# Side-chain swaps in a nanobody against trigger factor 2

The site on the FKBP-type PPIase domain of Desulfitobacterium hafniense trigger factor 2 poses a mixed chemical problem. Aromatic and aliphatic side chains lie among charged groups and exposed backbone, so a binder must cover nonpolar surface without stranding polar atoms. All structures and binding outcomes here come from prediction, not measurement.

Target sequence: GDTVTVDYDCELDGTKFEPVVDYKALLDDSSDTMGFEGQLEGAQKGDILDIKKVLPHDHPQPQIAGKTACFKVTVKKVERIEIL

Starting nanobody: EVQLVESGGRLVRTGGSLRLSCAASGYTSSTYSMGWFRQAPGKEREVVAAIRSSGGSTWYADSVKGRFTISRDNAKNTVYLQMNSLKPEDTAVYYCARILAFARGSPELPIVDYWGQGTQVTVSS

The two are predicted to dock like this:
Amino acid sequence: GDTVTVDYDCELDGTKFEPVVDYKALLDDSSDTMGFEGQLEGAQKGDILDIKKVLPHDHPQPQIAGKTACFKVTVKKVERIEIL
Amino acid sequence: EVQLVESGGRLVRTGGSLRLSCAASGYTSSTYSMGWFRQAPGKEREVVAAIRSSGGSTWYADSVKGRFTISRDNAKNTVYLQMNSLKPEDTAVYYCARILAFARGSPELPIVDYWGQGTQVTVSS
């Protein structure tokens, strides 16, 4: 699978989270999570994506259960392994 | 698929030491912040230690600071929790977690996208 390098910011019901810089996501079916790796399929350098995820009501962290996490993602790099 | 598999939980005496391991598969664990959480029966799951992807900086809950050490071995795709000077109140199921983000000013409020199945730690008097 491709490797996608992104920066992202996250908010959860108005609470701001620390920005993440140079996050490297591996795009394949096994990376499909509550996060946003599965939603980066087809992304291109320079894309700015607004990704929303509703967290499960039975999430073991009660401060965030059932809340909507909002990610603003900037795609910086898309890398593909080339076979010579 | 992402999998987190904890091991090393067992019965130990007060004052004892224990090392937990979290083997990660389906991704490169060094590219994520990782954490250890614990949950005693009837209590909320709480973060006890975290290690950031960027720079590898660590954070500890006040209840474990000076006693617990989080570390990682990137060659083995594994995160560790060294627990020293164990107390009966450390008794809990310990969970490894992959962390997407930490709240600004509140590192005890991480967003977790994957949990392990947990490993039981029991500290007897």

Residues are numbered sequentially along each chain, not by an antibody scheme. The 125-residue nanobody engages mainly through CDR3, which meets the target around Phe17 and Glu18 and at the loop bearing Gln61. Each variant is made from, and compared with, the best design so far, called the reference. Swaps always refer to the binder.

## A103L

For the A103L variant, the predicted strength of binding shrinks. Ala103 in CDR3 rests against target Phe17, whereas the leucine variant has no reliably modelled pose. The larger hydrophobic group may fit poorly here, and alanine stays.

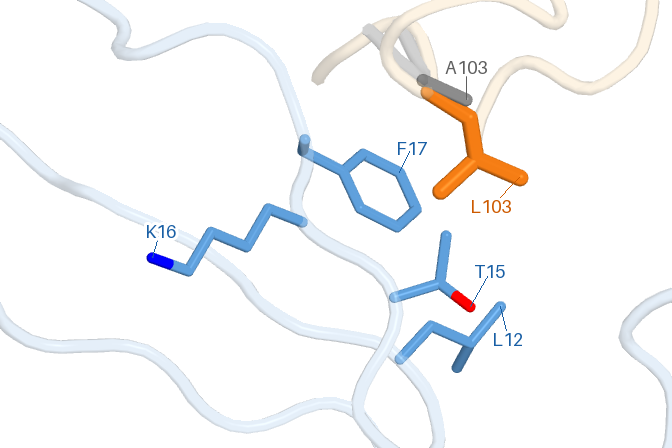
A103L is shown with the old side chain in gray, the new one in orange, and target Leu12, Thr15, Lys16 and Phe17 in blue. Dashes in these pictures mark polar contacts in a single prediction; the text goes by what most predictions agree on, which may be fewer bonds.

## I111V

The CDR3 swap I111V weakens predicted binding to the target. Binder Ile111 also lies against target Phe17, and with valine the complex cannot be placed with confidence. Valine keeps the branching but is a carbon shorter, suggesting that isoleucine's nonpolar reach matters.

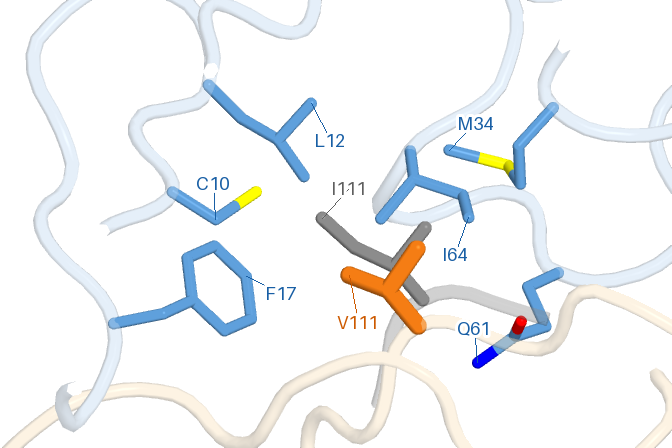
I111V is shown near target Phe17, Met34 and Ile64.

## A103F

Swapping in A103F is expected to leave the nanobody a weaker binder. Alanine's contact with target Phe17 gives way to an uncertain pose. Aromatic rings can stack favorably, but nothing indicates that a phenyl group at this position achieves that geometry.

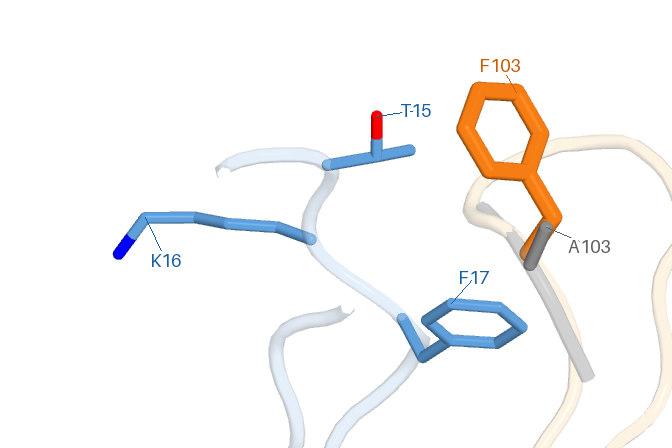
A103F is shown beside target Thr15, Lys16 and Phe17.

## Y114F

It seems that Y114F, when placed in the reference, is inconsequential for predicted binding. Tyr114, at the end of CDR3, has no consistent target partner, while phenylalanine meets target Thr33. Losing the hydroxyl and gaining this contact brings no clear benefit, so the swap is not kept.

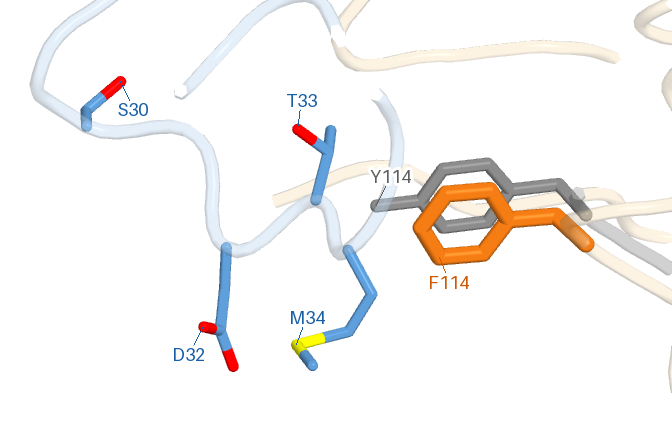
Y114F is shown near target Asp32, Thr33 and Met34.

## L109V

L109V appears neutral for modelled binding. Leu109 in CDR3 leans on target Gln63, and the shorter valine only grazes target Phe17, Gln61, Gln63 and Ile64. Close packing here seems to contribute little in the starting design, which remains the reference.

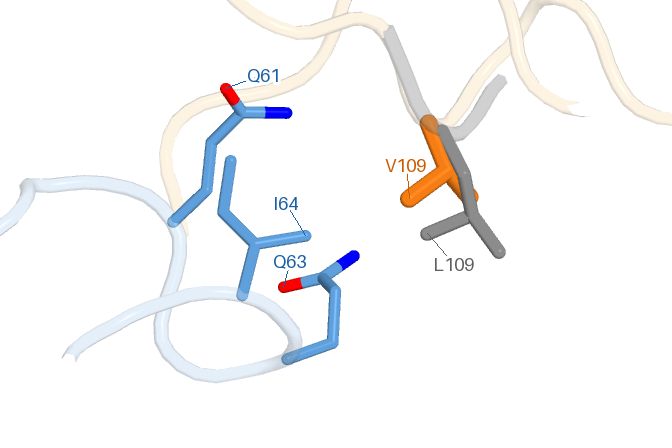
L109V is shown with target Gln61, Gln63 and Ile64.

## D113L

D113L has no appreciable effect on predicted binding. Asp113 in CDR3 sits near target Glu37, another negative charge, and leucine replaces that pairing with a nonpolar contact to target Met34. Both changes look chemically helpful, so the contacts do not explain the result. Aspartate stays.

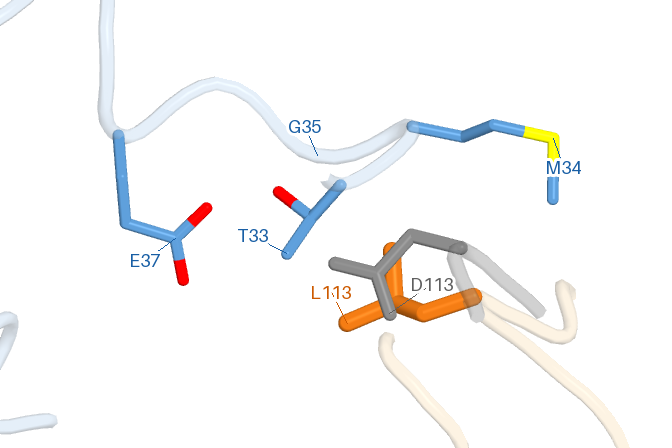
D113L is shown near target Thr33, Met34 and Glu37.

## A103Y

For the A103Y variant, computed binding strength falls. The methyl group against target Phe17 becomes a phenol, and no dependable pose emerges. The outcome matches that of phenylalanine, so a polar hydroxyl apparently does not make a ring acceptable here.

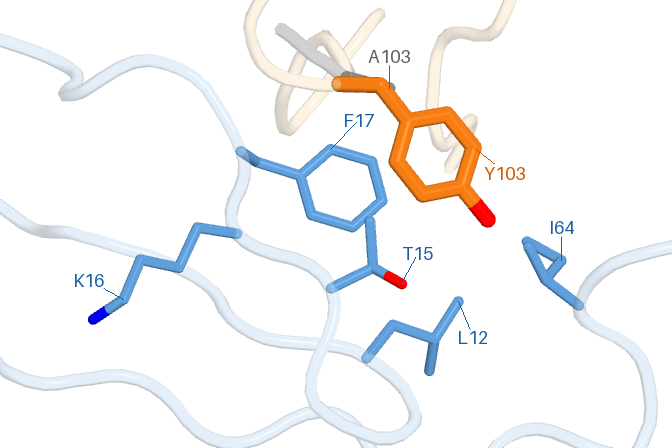
A103Y is shown with target Leu12, Thr15, Phe17 and Ile64.

## A101G

The CDR3 swap A101G weakens modelled binding. Binder Ala101 touches target Phe17, and with glycine the binding geometry is uncertain. Removing the methyl group takes away nonpolar surface and loosens the backbone, either of which could account for the loss.

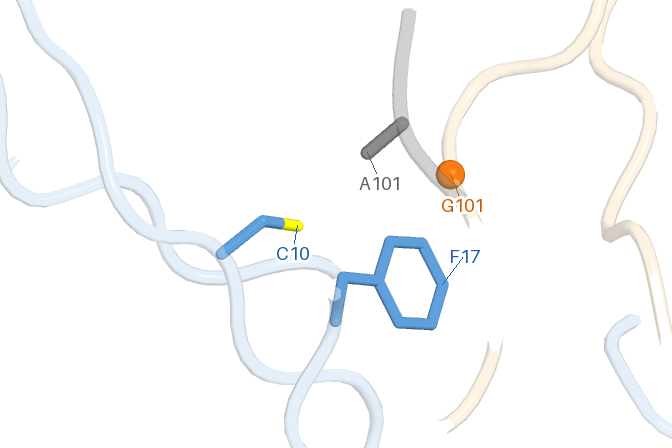
A101G is shown beside target Cys10 and Phe17.

## F102V

Swapping in F102V is predicted to leave an about equally good binder. Both residues at this CDR3 position form a main-chain hydrogen bond with the backbone of target Glu18, an interaction that needs no ring. Elsewhere, binder Leu100 reaches target Lys53 and binder Ala101 reaches target Cys10, while binder Pro110 loses its backbone bond to target Gln61. The reference is unchanged.

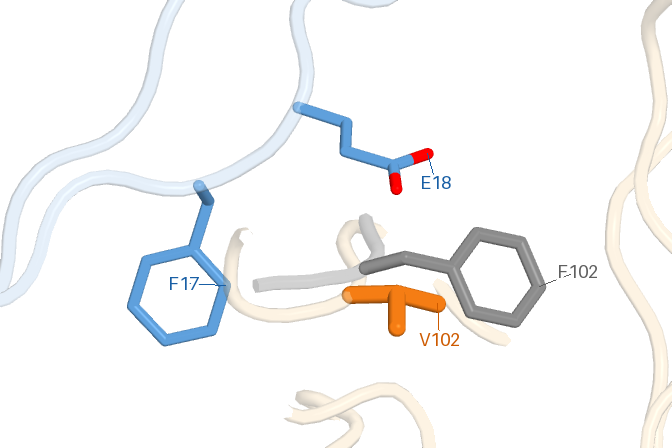
F102V is shown with target Phe17 and Glu18.

## F102L

It seems that F102L, placed in the reference, makes little difference to computed binding. Leucine preserves the backbone pairing with target Glu18, as valine does, which supports the view that this position works mainly through its main chain. Phenylalanine stays.

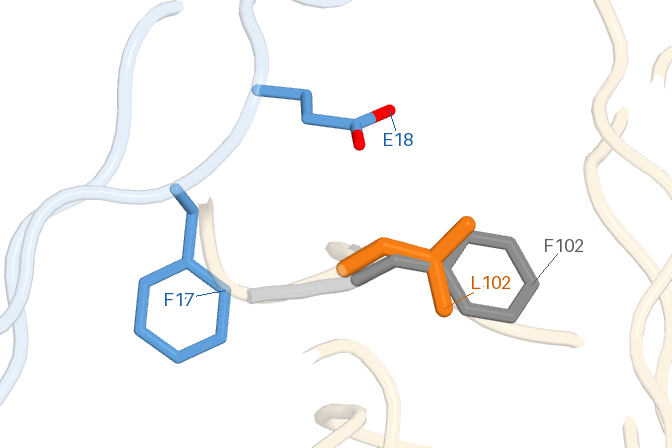
F102L is shown with target Phe17 and Glu18.

## A101W and A103V

Together, A101W and A103V appear strongly detrimental to predicted binding. Both CDR3 alanines contact target Phe17 in the reference, and the double variant yields no trustworthy pose. Crowding around that ring is plausible, although the loss cannot be assigned to either swap alone.

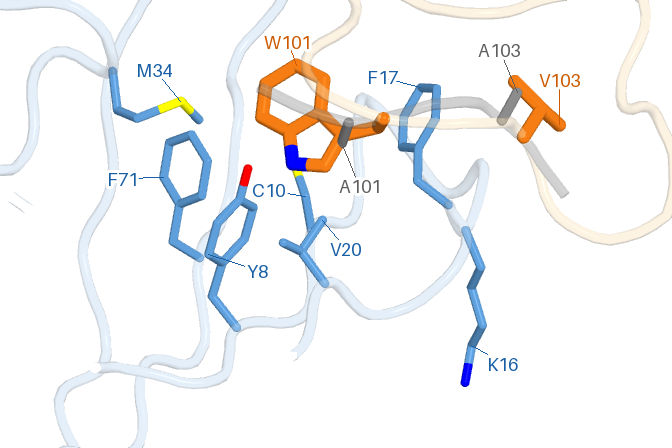
A101W and A103V are shown among target Tyr8, Cys10, Phe17 and Phe71.

## P110L

P110L greatly improves predicted binding and is carried into a new reference. The backbone of Pro110 in CDR3 hydrogen-bonds to target Gln61, and that of leucine bonds to target His59 as well. Binder Glu108 gains a backbone bond to target Gln61, and binder Phe102 and Ile111 settle against target Glu18 and Leu55, respectively. Contacts from binder Glu44 to target Pro62 and from binder Leu100 to target Phe71 disappear.

Proline restricts backbone geometry and lacks an amide hydrogen. Replacing it probably lets this stretch align better with the target loop.

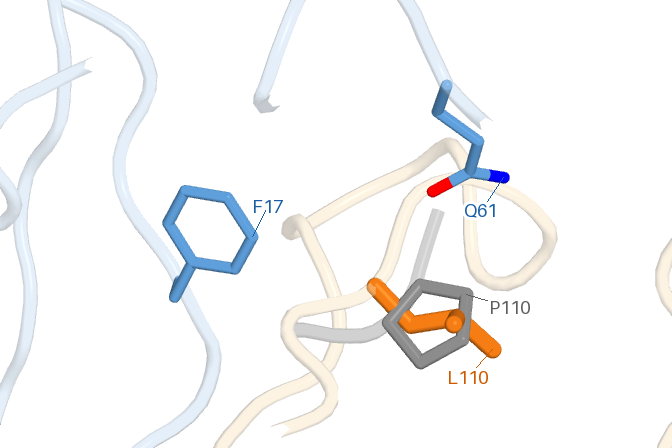
P110L is shown with target Phe17 and Gln61.

## I111Q

For the I111Q variant, predicted binding strength drops. Binder Ile111 now nestles among target Phe17, Leu55 and Ile64. Glutamine keeps the Phe17 contact, meets target Met34 and hydrogen-bonds to target Tyr8, but the nanobody shifts, and its Tyr32 and Arg98 lose interactions with target Tyr23. Taken with the valine result, this suggests a need for a nonpolar side chain of sufficient length, which a new hydrogen bond does not replace.

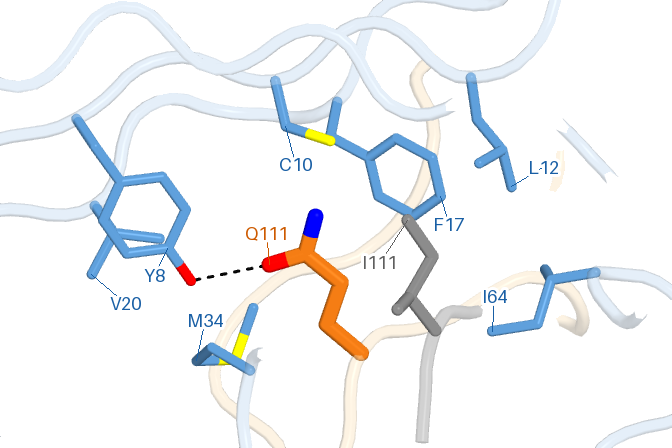
I111Q is shown among target Tyr8, Phe17, Met34 and Ile64.

## A103R

The charge-adding swap A103R leaves modelled binding essentially as is and is not kept. Arginine retains alanine's contact with target Phe17 and extends to target Thr15. Binder Tyr32 gains a hydrogen bond to target Glu37, while binder Arg98 loses its bond to target Tyr23.

Size alone therefore cannot explain the earlier losses at position 103. A flexible chain with a water-compatible tip may fit where bulky hydrophobic groups do not, though this reference also differs by carrying P110L.

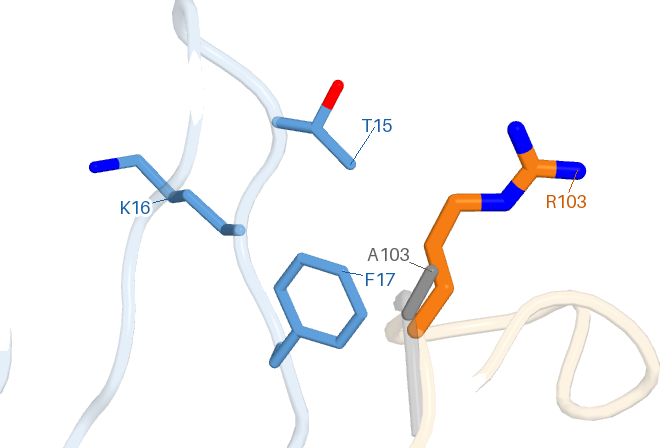
A103R is shown beside target Thr15, Lys16 and Phe17.

## T31Q

Swapping in T31Q is expected to give a comparable binder. Thr31 in CDR1 rests on target Lys24, which the longer glutamine merely brushes. This contact seems to carry little weight, and threonine stays.

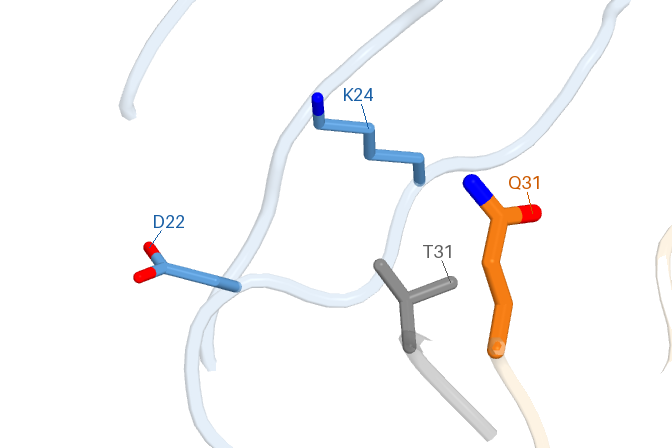
T31Q is shown near target Asp22 and Lys24.

## R104T and L110Q

It seems that R104T and L110Q, placed together in the reference, are favorable to predicted binding, and both are carried forward. Arg104 in CDR3 lies along target Lys16 through Pro19 and bonds to the backbone of target Phe17. Threonine gives up those contacts but keeps the main-chain pairing with target Lys16, adding hydrogen bonds to the backbone of target Lys16 and Glu18. Its short, hydroxyl-bearing side chain plausibly suits this exposed backbone.

Binder Gln110 preserves leucine's backbone bonds to target His59 and Gln61, so these do not require a hydrophobic side chain. Neither swap is tested alone, and the gain belongs to the pair.

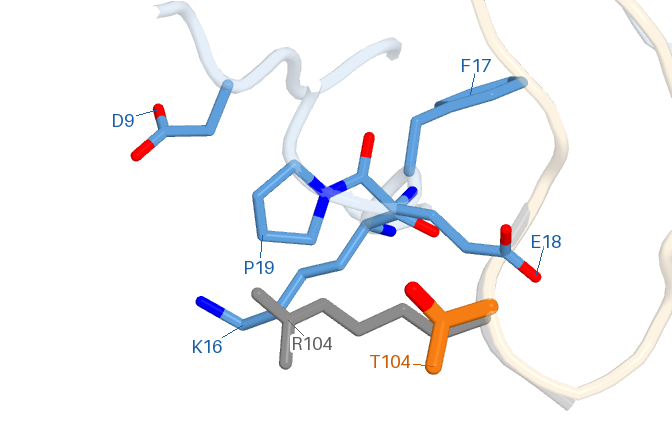
R104T is shown along target Lys16, Phe17, Glu18 and Pro19.

## T31W and A101V

The combination of T31W and A101V appears detrimental to computed binding. In CDR1, tryptophan keeps threonine's contact with target Lys24 but not with target Tyr23. In CDR3, valine touches target Tyr8, Cys10 and Phe71 in addition to Phe17, while binder Gln110 loses its backbone bond to target His59. The added contacts may reflect crowding rather than better fit, but either swap could be responsible.

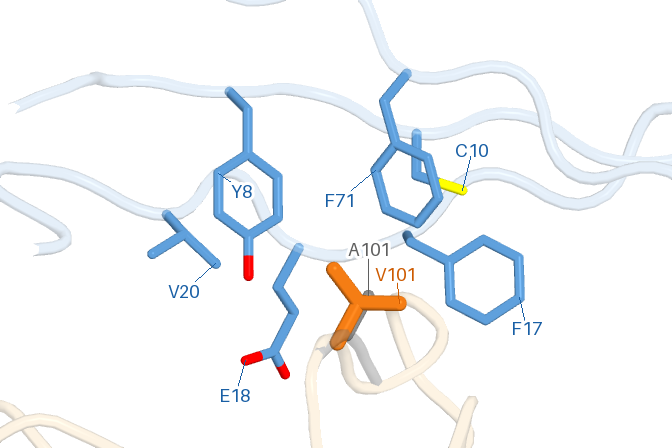
A101V is shown among target Tyr8, Cys10, Phe17 and Phe71.

## V112I

V112I improves predicted binding and joins the reference. Val112 in CDR3 scarcely reaches target His59, whereas isoleucine lies against target His59 and Pro60 and forms a backbone hydrogen bond to the histidine. The extra carbon probably seats the binder more closely against these rings.

Framework Arg45 and Trp115 gain contacts with target Asp58, and binder Leu109 meets target Phe17. The losses include the bond from binder Gln110 to target His59 and the contact of binder Leu100 with target Phe71.

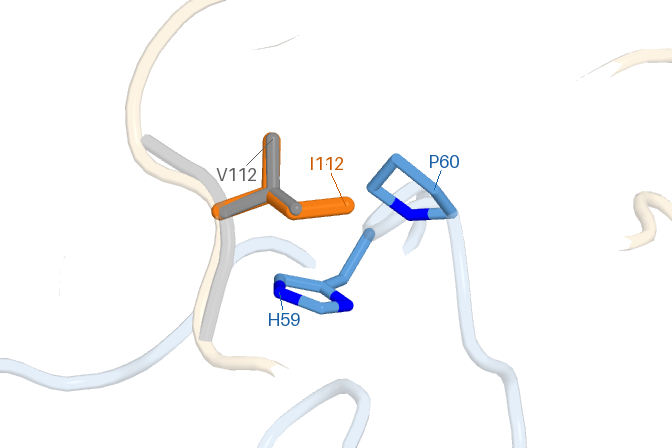
V112I is shown beside target His59 and Pro60.

## F102W and T104S

For the variant with F102W and T104S, predicted binding strength declines, and neither swap is kept. Binder Trp102 maintains the backbone pairing with target Glu18 but loses phenylalanine's packing against it. Binder Ser104 reproduces threonine's hydrogen bonds. The larger ring may fit less well, or the unbranched serine may steady CDR3 less, and this variant cannot separate the two.

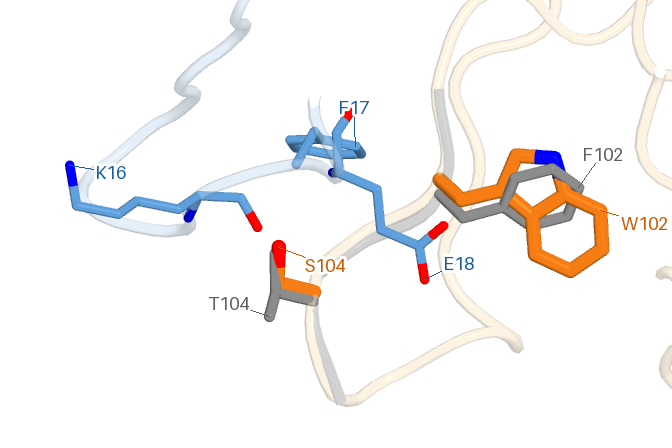
F102W and T104S are shown with target Lys16, Phe17 and Glu18.

## The final design: R104T, P110Q and V112I

The best design overall carries R104T, P110Q (reached by way of leucine) and V112I. It is predicted to bind far better than the starting nanobody, and its interface is modelled with confidence.

Final sequence: EVQLVESGGRLVRTGGSLRLSCAASGYTSSTYSMGWFRQAPGKEREVVAAIRSSGGSTWYADSVKGRFTISRDNAKNTVYLQMNSLKPEDTAVYYCARILAFATGSPELQIIDYWGQGTQVTVSS

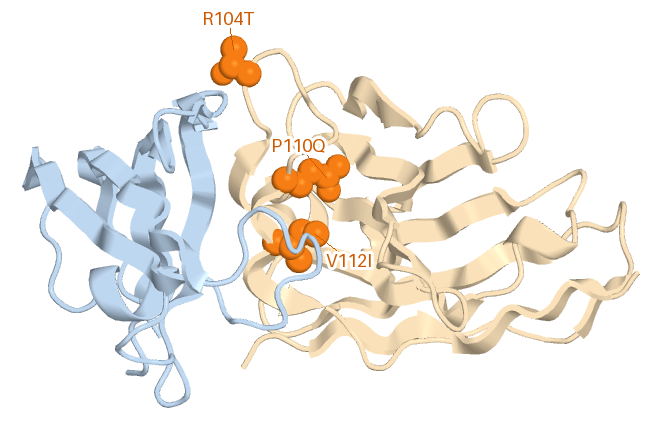
The final complex is shown with the target in pale blue, the binder in pale orange, and the side chains changed by R104T, P110Q and V112I as orange spheres.

## What this target wants from a binder

The predictions favor a CDR3 that surrounds target Phe17 with well-sized nonpolar groups, notably Ala101, Ala103 and Ile111, while binder positions 102 and 104 pair with the target backbone at Glu18 and Lys16. Position 102 accepts phenylalanine, leucine or valine, and threonine at 104 is favored in combination with Gln110.

Along the target loop from Asp58 to Gln61, the models favor backbone hydrogen bonding, with leucine or glutamine in place of proline at binder position 110 and isoleucine at 112. Salt bridges from binder Arg52 to target Glu18 and from binder Arg98 to target Glu37 appear in both the starting and final designs, though their contribution is untested. The single swaps at binder positions 31, 109, 113 and 114 change little.

In the binder, the predictions disfavor glycine at 101, valine or glutamine at 111, and leucine or aromatic rings at 103, where arginine is merely tolerated. Enlarging residue 101 and combining Trp102 with Ser104 also look unpromising, although that evidence comes only from paired swaps.